The target is the glycolipid transfer protein domain-containing protein from Didymodactylos carnosus.

Target sequence: MASTEDNNYSLDKVYNTWQVVLREDGTVLLPEFIAAFRELIKFFDHLNIVFSFVSRDLVDKFVLIENLCKSEKYDYYKSVQTMLKYETSISSYDGTIALLRLLRALEFTYKFLQRSFLSETTKSTKTIAYETYKESLYKRHSKAVQWAVWAATNTLPKQQQLKQQLLKGEKEAGTVDKTFPIISNVYSAINNLYTEKDLLELVSL

Starting nanobody, numbered sequentially: QVQLQESGGGLVQPGGSLRLSCAASGSIALFLALGWYRQPPGKQREWVATISFQNLTDYADSVKGRFAISRDNAKNTVYLQMNDLKPEDTAVYYCNAMRLLGESWGQGTQVTVSS

Structure prediction before any mutation:
Amino acid sequence: MASTEDNNYSLDKVYNTWQVVLREDGTVLLPEFIAAFRELIKFFDHLNIVFSFVSRDLVDKFVLIENLCKSEKYDYYKSVQTMLKYETSISSYDGTIALLRLLRALEFTYKFLQRSFLSETTKSTKTIAYETYKESLYKRHSKAVQWAVWAATNTLPKQQQLKQQLLKGEKEAGTVDKTFPIISNVYSAINNLYTEKDLLELVSL
Amino acid sequence: QVQLQESGGGLVQPGGSLRLSCAASGSIALFLALGWYRQPPGKQREWVATISFQNLTDYADSVKGRFAISRDNAKNTVYLQMNDLKPEDTAVYYCNAMRLLGESWGQGTQVTVSS
């Protein structure tokens, strides 16, 4: 059980947890992915009301997959590969759909953070967020939801405040530069697995 | 998972009014947007109205000025006030609650506008 100290966002902890998700042989470890993503979303807990919606949505999917990992069927949920094979074989896609939704959120999340940290500085946080949203989740939402997301981006902190918050817990300079490629590689690995099985469009939203 | 249940539909003459209600099994304050859709006989479901978490509203052109969406977070209920009803408003009306990574739908309530 995580302590109160474990509930705080730390870049070092994000780096350490994400390093162990993708093995050299291409295996994507599923419980480790959930734990790593839980560390990453702690960053959003302190930003604004927009991220309360994001956090709650993600936590529901984390809990679903964690329950599968703790169930009688846990052997099938050790990796993304074994989960996809198992769930396809029984035509029951609970973990597959939850992970797909997490993958879509991860695309937005890591790209938004990477662009906000590495931005050449003329774009506001809301502009970066909405542009990233348009490249990722936008196509899956009705115009009404797209408009609601746009309104929500207006409450994001300024770019400099976001950068300072992202660097919390950095023990070595340059840790952020190591972290985003690791997350990107995990994203690509999972995306490729879904692509190979034609699962990227299993559900529209 | 939040469950949604519509009520308040029925038969009404052209020019009449109805108020639809959508009761949620949990807090509606947690959704990005709440909305109403309708499915006319033999047609695809179409968007009618949306209310955002900031209480900003938007409407389909066909219902602007006649319909009003509102919500009461304390009662976990979304409303659609429908005035000056026309035969083309005849449809099953569905309540919708939207999150970033998913949505919930109600079972629908029939609205019939005929003389």

Every binding verdict here comes from evaluating a predicted interface, so structures and outcomes alike are computed, not measured.

## Mutant 1: L30E

Problem: Can you tell whether L30E improves the nanobody's affinity?

Solution: Predicted affinity holds steady, so the starting design remains the baseline. In CDR1, glutamate rests against target R56 just as leucine does. Offering that arginine an opposite charge brings no evident benefit.

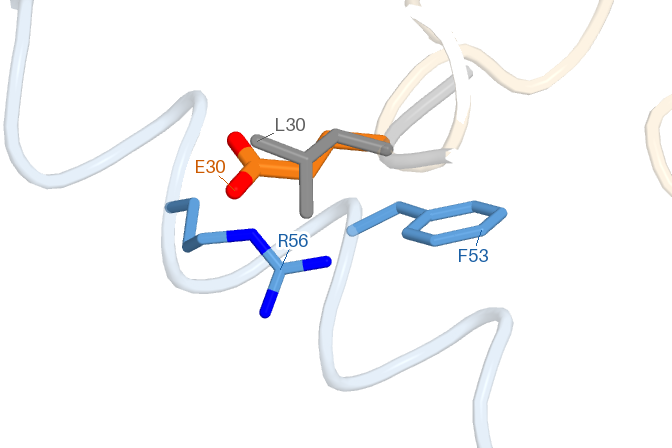
L30E, with the old side chain in gray, the new one in orange, and target F53 and R56 in blue. These views use one predicted model apiece and draw its polar contacts as dashes; the discussion ignores those that don't recur across predictions.

## Mutant 2: T50W+L100Q

Problem: Is binding preserved in T50W+L100Q?

Solution: No, predicted binding falls sharply. In the baseline, T50 in CDR2 touches target A144, while L100 in CDR3 meets target L137. The mutant cannot be placed reliably, so its contacts are unknown. Tryptophan may be too bulky, or glutamine too polar.

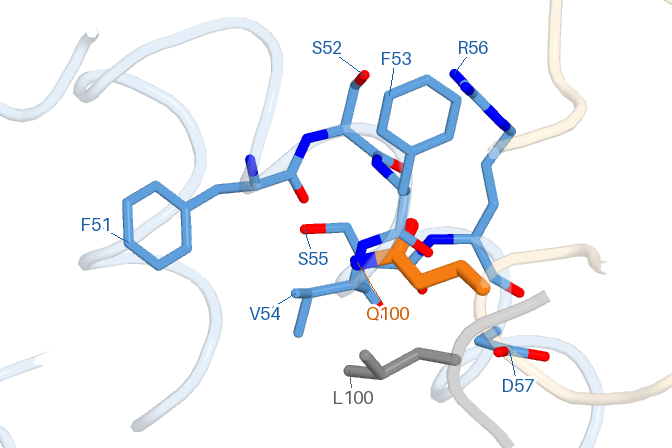
L100Q overlaid on the baseline pose, near target F53, V54 and D57.

## Mutant 3: L32F+F53L

Problem: Could L32F+F53L cost the binder some grip?

Solution: No, the modelled grip stays as before, and so does the baseline. Binder position 32 trades target F53 for V54, A148, V149 and A152. In CDR2, the new L53 keeps the contact with target F53 and exchanges A152 for V50. Nonpolar contacts seem to be redistributed without net gain.

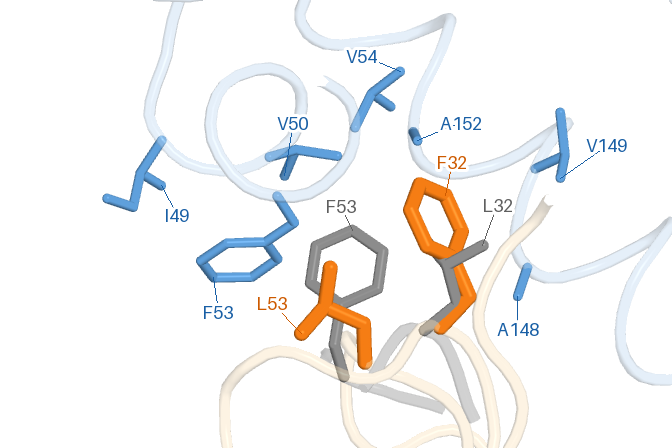
L32F+F53L among target V50, F53, V54, A148, V149 and A152.

## Mutant 4: L32W

Problem: How does L32W alter the interaction?

Solution: The predicted interaction is essentially unaltered, and leucine stays. Tryptophan leaves target F53 to reach V50, A148, V149 and A152, but binder S52, F53 and L100 all give up contacts. The large ring's gains may be offset by its neighbors' losses.

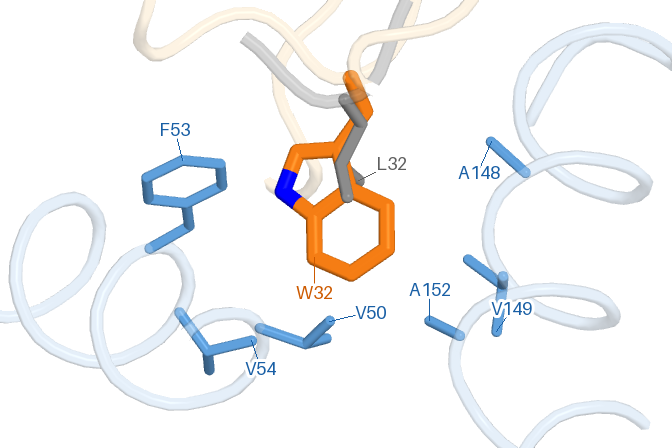
L32W beside target V50, F53, A148, V149 and A152.

## Mutant 5: A33V+M98L

Problem: Should we expect A33V+M98L to boost binding?

Solution: No, expect little change, so the baseline stands. Binder A33 only grazes target A148, whereas valine settles against A144 and V145. In CDR3, leucine retains methionine's contact with target V145. Both replacements remain nonpolar, which may explain why this patch tolerates them.

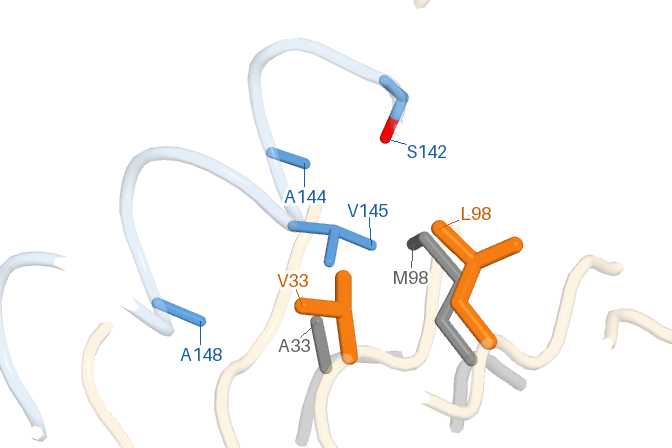
A33V+M98L near target S142, A144, V145 and A148.

## Mutant 6: L56Y+L100I

Problem: Does L56Y+L100I improve affinity?

Solution: Yes, predicted affinity improves, and this mutant becomes the baseline. In CDR2, tyrosine keeps leucine's contact with target W147. Binder I100 lies against target V54 and H141 instead of L137, preserving the backbone hydrogen bonds to D57 and H141. Isoleucine's earlier branch may fit better, or tyrosine's ring may suit the tryptophan, but neither replacement is tested alone.

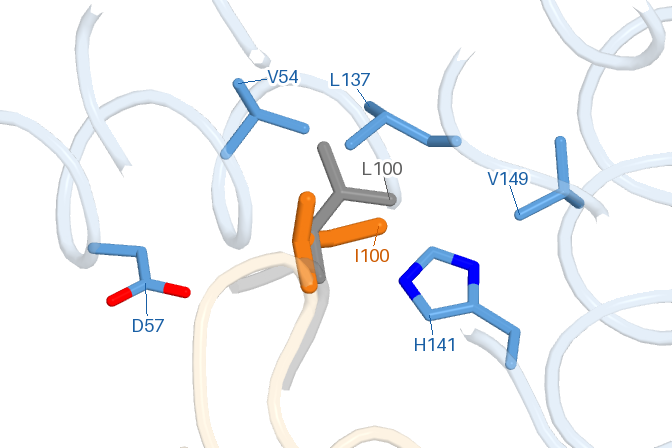
L100I with target V54, D57, L137 and H141.

## Mutant 7: R99H+L101W

Problem: Does binding survive R99H+L101W intact?

Solution: No, predicted binding is greatly reduced, and the pair is dropped. Binder R99 forms salt bridges with target D57 and D60, while L101 nestles among target D57, L58, R101 and A105. No trustworthy pose emerges for the mutant. Mostly neutral histidine would probably sacrifice the salt bridges, and tryptophan might overfill the leucine's site.

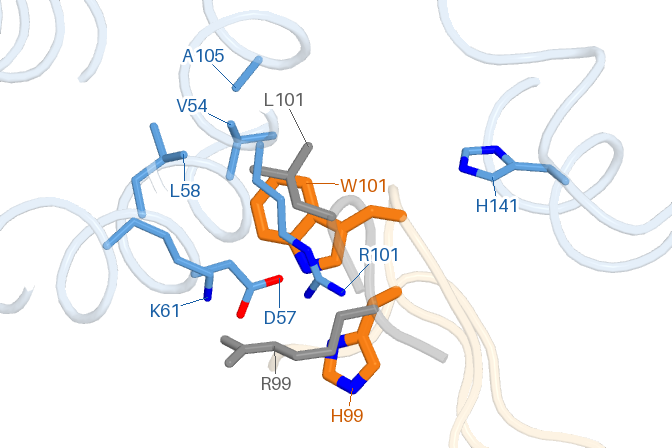
R99H+L101W near target D57, L58, K61, R101 and A105.

## Mutant 8: A33M+M98V

Problem: Could A33M+M98V loosen the binder's grip?

Solution: Yes, the computed grip loosens, so neither replacement is kept. Binder M33 engages target V145 more fully than alanine does. However, M98 spans target H141, S142, V145 and L205, whereas valine only brushes V145. Lost reach is a plausible cause, though crowding by M33 could contribute.

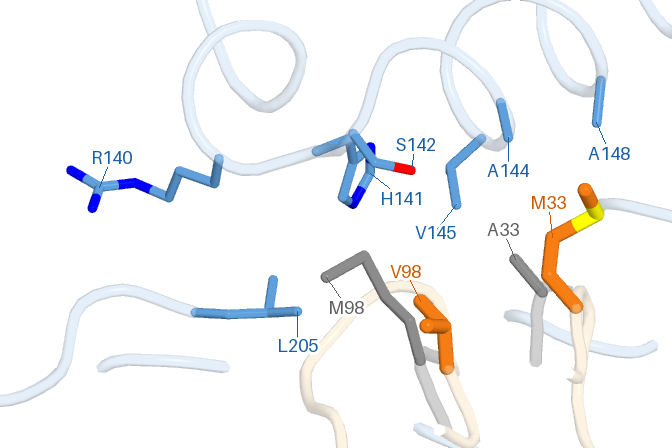
A33M+M98V beside target H141, S142, A144, V145 and L205.

## Mutant 9: L30I

Problem: What does L30I do to the interaction?

Solution: The predicted interaction is enhanced, and I30 joins the baseline. Leucine leans on target R56, while isoleucine merely skims target F53, so local contacts do not explain the gain. Elsewhere, binder L101 adds a backbone hydrogen bond to target K61, suggesting an indirect effect.

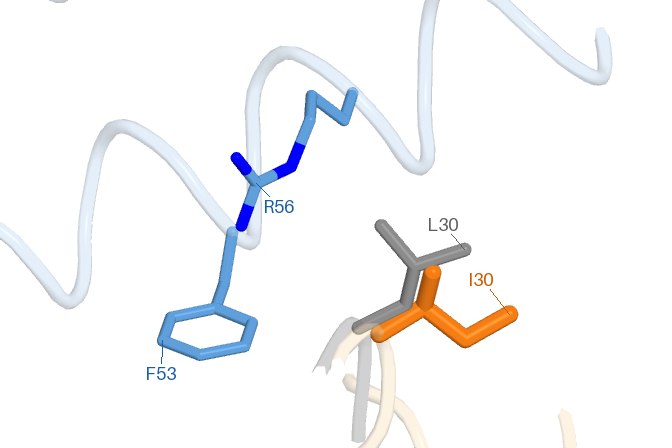
L30I next to target F53 and R56.

## Mutant 10: I30R+F53S

Problem: Is I30R+F53S likely to boost binding?

Solution: No, expect a steep decline, which leaves the baseline in place. Binder R30 brings positive charge close to target R56. Binder F53 covers target I49, V50 and F53, but serine reaches only the last. Charge repulsion and lost hydrophobic coverage could both contribute.

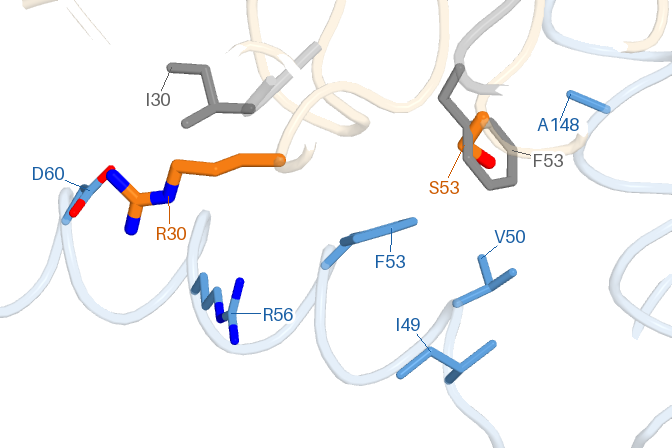
I30R+F53S with target I49, V50, F53 and R56.

## Mutant 11: L32F+E103Y

Problem: Would you say L32F+E103Y improves affinity?

Solution: No, predicted affinity drops, and the pair is set aside. Binder F32 keeps leucine's contacts with target F53 and V145 and adds V50, A148 and V149. In CDR3, Y103 touches target L205 as glutamate does. Meanwhile, binder M98 loses target S142, and binder L101 loses its bond to target K61. Either ring might be disturbing CDR3.

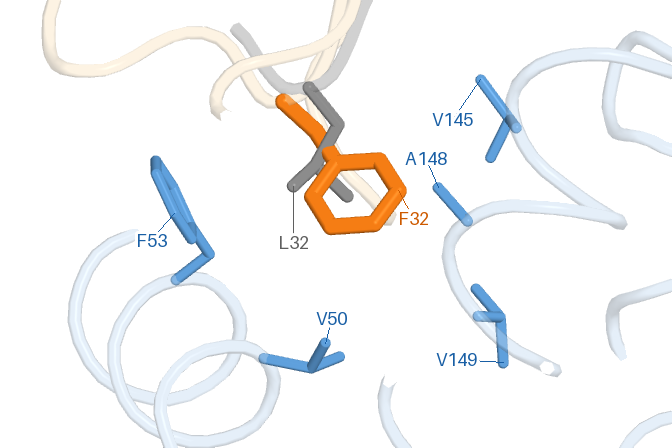
L32F among target V50, F53, V145, A148 and V149.

## Mutant 12: D58N

Problem: Is binding preserved with D58N?

Solution: No, modelled binding is reduced, so aspartate stays. Neither side chain at this CDR2 position touches the target consistently. The replacement removes a negative charge, but the contacts offer no explanation.

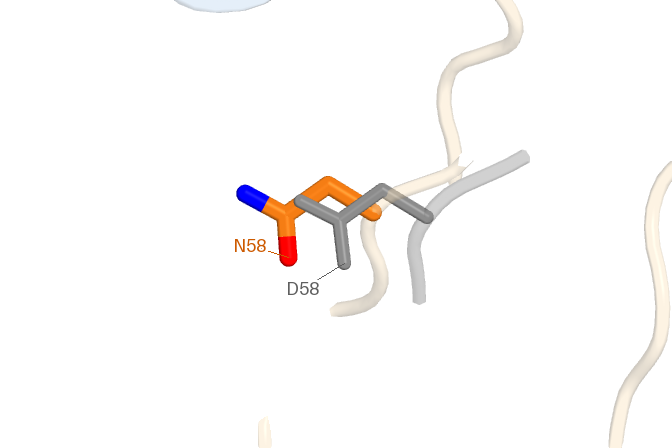
D58N, with no target residue close enough to draw.

## Mutant 13: I30R

Problem: Could I30R alone cost the binder some grip?

Solution: Yes, the predicted grip loosens greatly, and isoleucine is retained. Arginine replaces a glancing contact with target F53 with a salt bridge to D60. Yet binder M98 and L101 again lose their links to target S142 and K61. A new salt bridge apparently need not repay changes elsewhere.

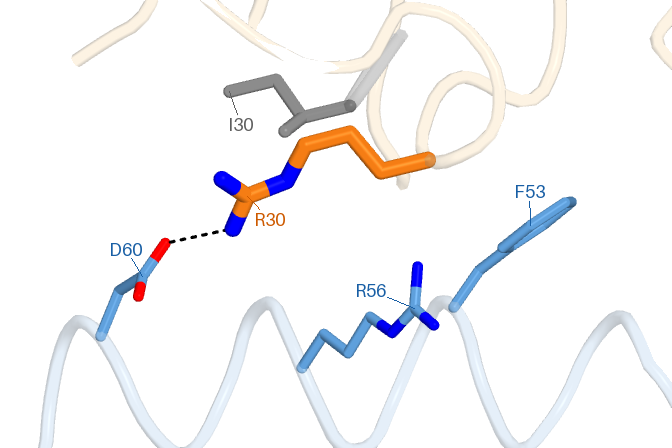
I30R near target F53, R56 and D60.

## Mutant 14: Q54N+L101F

Problem: How does Q54N+L101F change the interaction?

Solution: The computed interaction strengthens, making this the baseline. In CDR2, Q54 has no stable partner, but asparagine hydrogen-bonds to the backbone of target A151 and touches T155. Binder F101 keeps leucine's packing partners and adds target K61 and L205, although only its backbone bond to D57 survives. The pose shifts too, bringing binder T50 and S52 against target W147. Either replacement, or both, could be responsible.

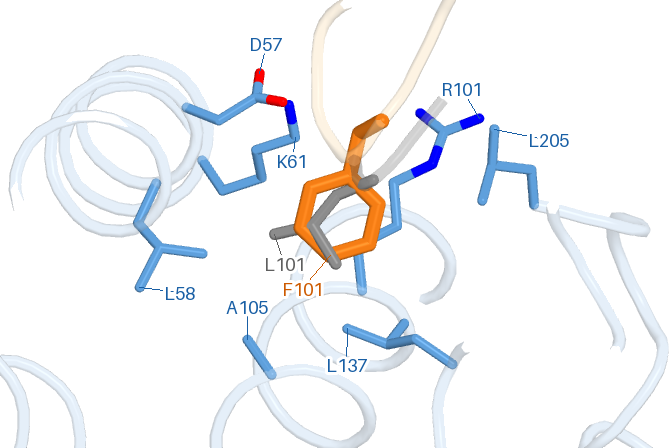
L101F among target D57, L58, K61, R101, A105, L137 and L205.

## Mutant 15: I30L+F101P

Problem: Should we expect a boost from I30L+F101P?

Solution: No, expect a large decline, so the baseline holds. Binder L30 packs against and backbone-bonds to target R56, which isoleucine hardly reaches. Proline, however, retains only target D57 from phenylalanine's broad site and has no backbone NH to donate a hydrogen bond. That probably matters, though reverting position 30 may also hurt.

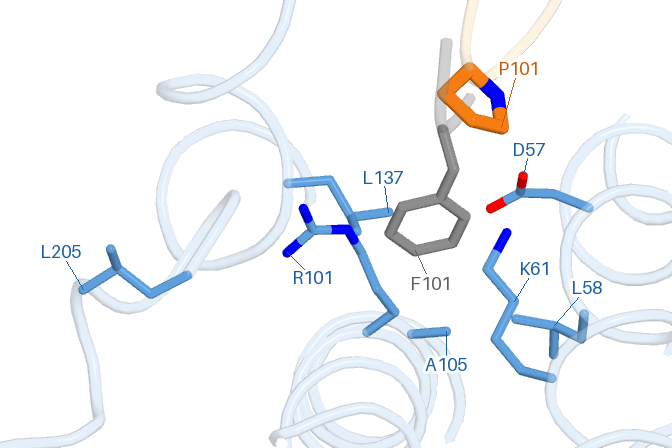
F101P with target D57, L58, K61, R101, A105, L137 and L205.

## What the target wants

The best design carries L30I+Q54N+L56Y+L100I+L101F. Its interface is confidently modelled, and it is predicted to bind far better than the start.

Final sequence: QVQLQESGGGLVQPGGSLRLSCAASGSIAIFLALGWYRQPPGKQREWVATISFNNYTDYADSVKGRFAISRDNAKNTVYLQMNDLKPEDTAVYYCNAMRIFGESWGQGTQVTVSS

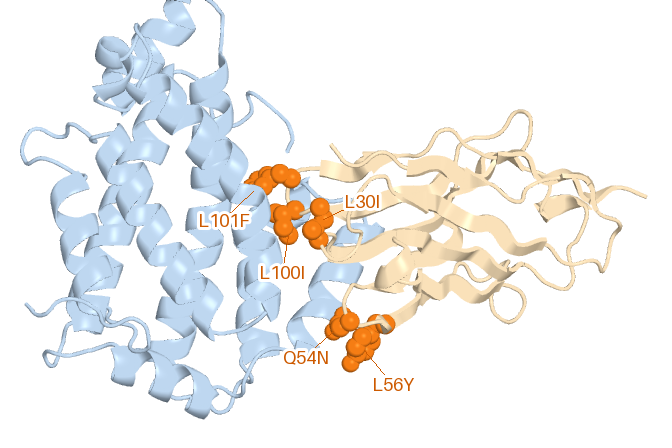
The final complex, with the target in pale blue, the binder in pale orange, and side chains that differ from the start as orange spheres.

The predictions favor a CDR3 anchored on target D57, through a salt bridge from binder R99 and backbone hydrogen bonds from I100 and F101. Hydrophobic side chains complete that anchor: binder M98 on target V145, binder I100 on target V54, and binder F101 among target L58, A105, L137 and L205.

In CDR2, they favor aromatic rings, with binder F53 against target V50 and F53, and binder Y56 against target W147 while hydrogen-bonding to N154. The short, polar N54 reaches the target's backbone. Isoleucine at binder position 30 and aspartate at 58 are also preferred, for less obvious reasons.

The predictions argue against arginine at binder position 30 and asparagine at 58, and show no gain from larger rings at 32. T50W, F53S, M98V, R99H, L100Q, E103Y, A33M, and tryptophan or proline at 101 also warrant caution, although each appears only within an unfavorable pair.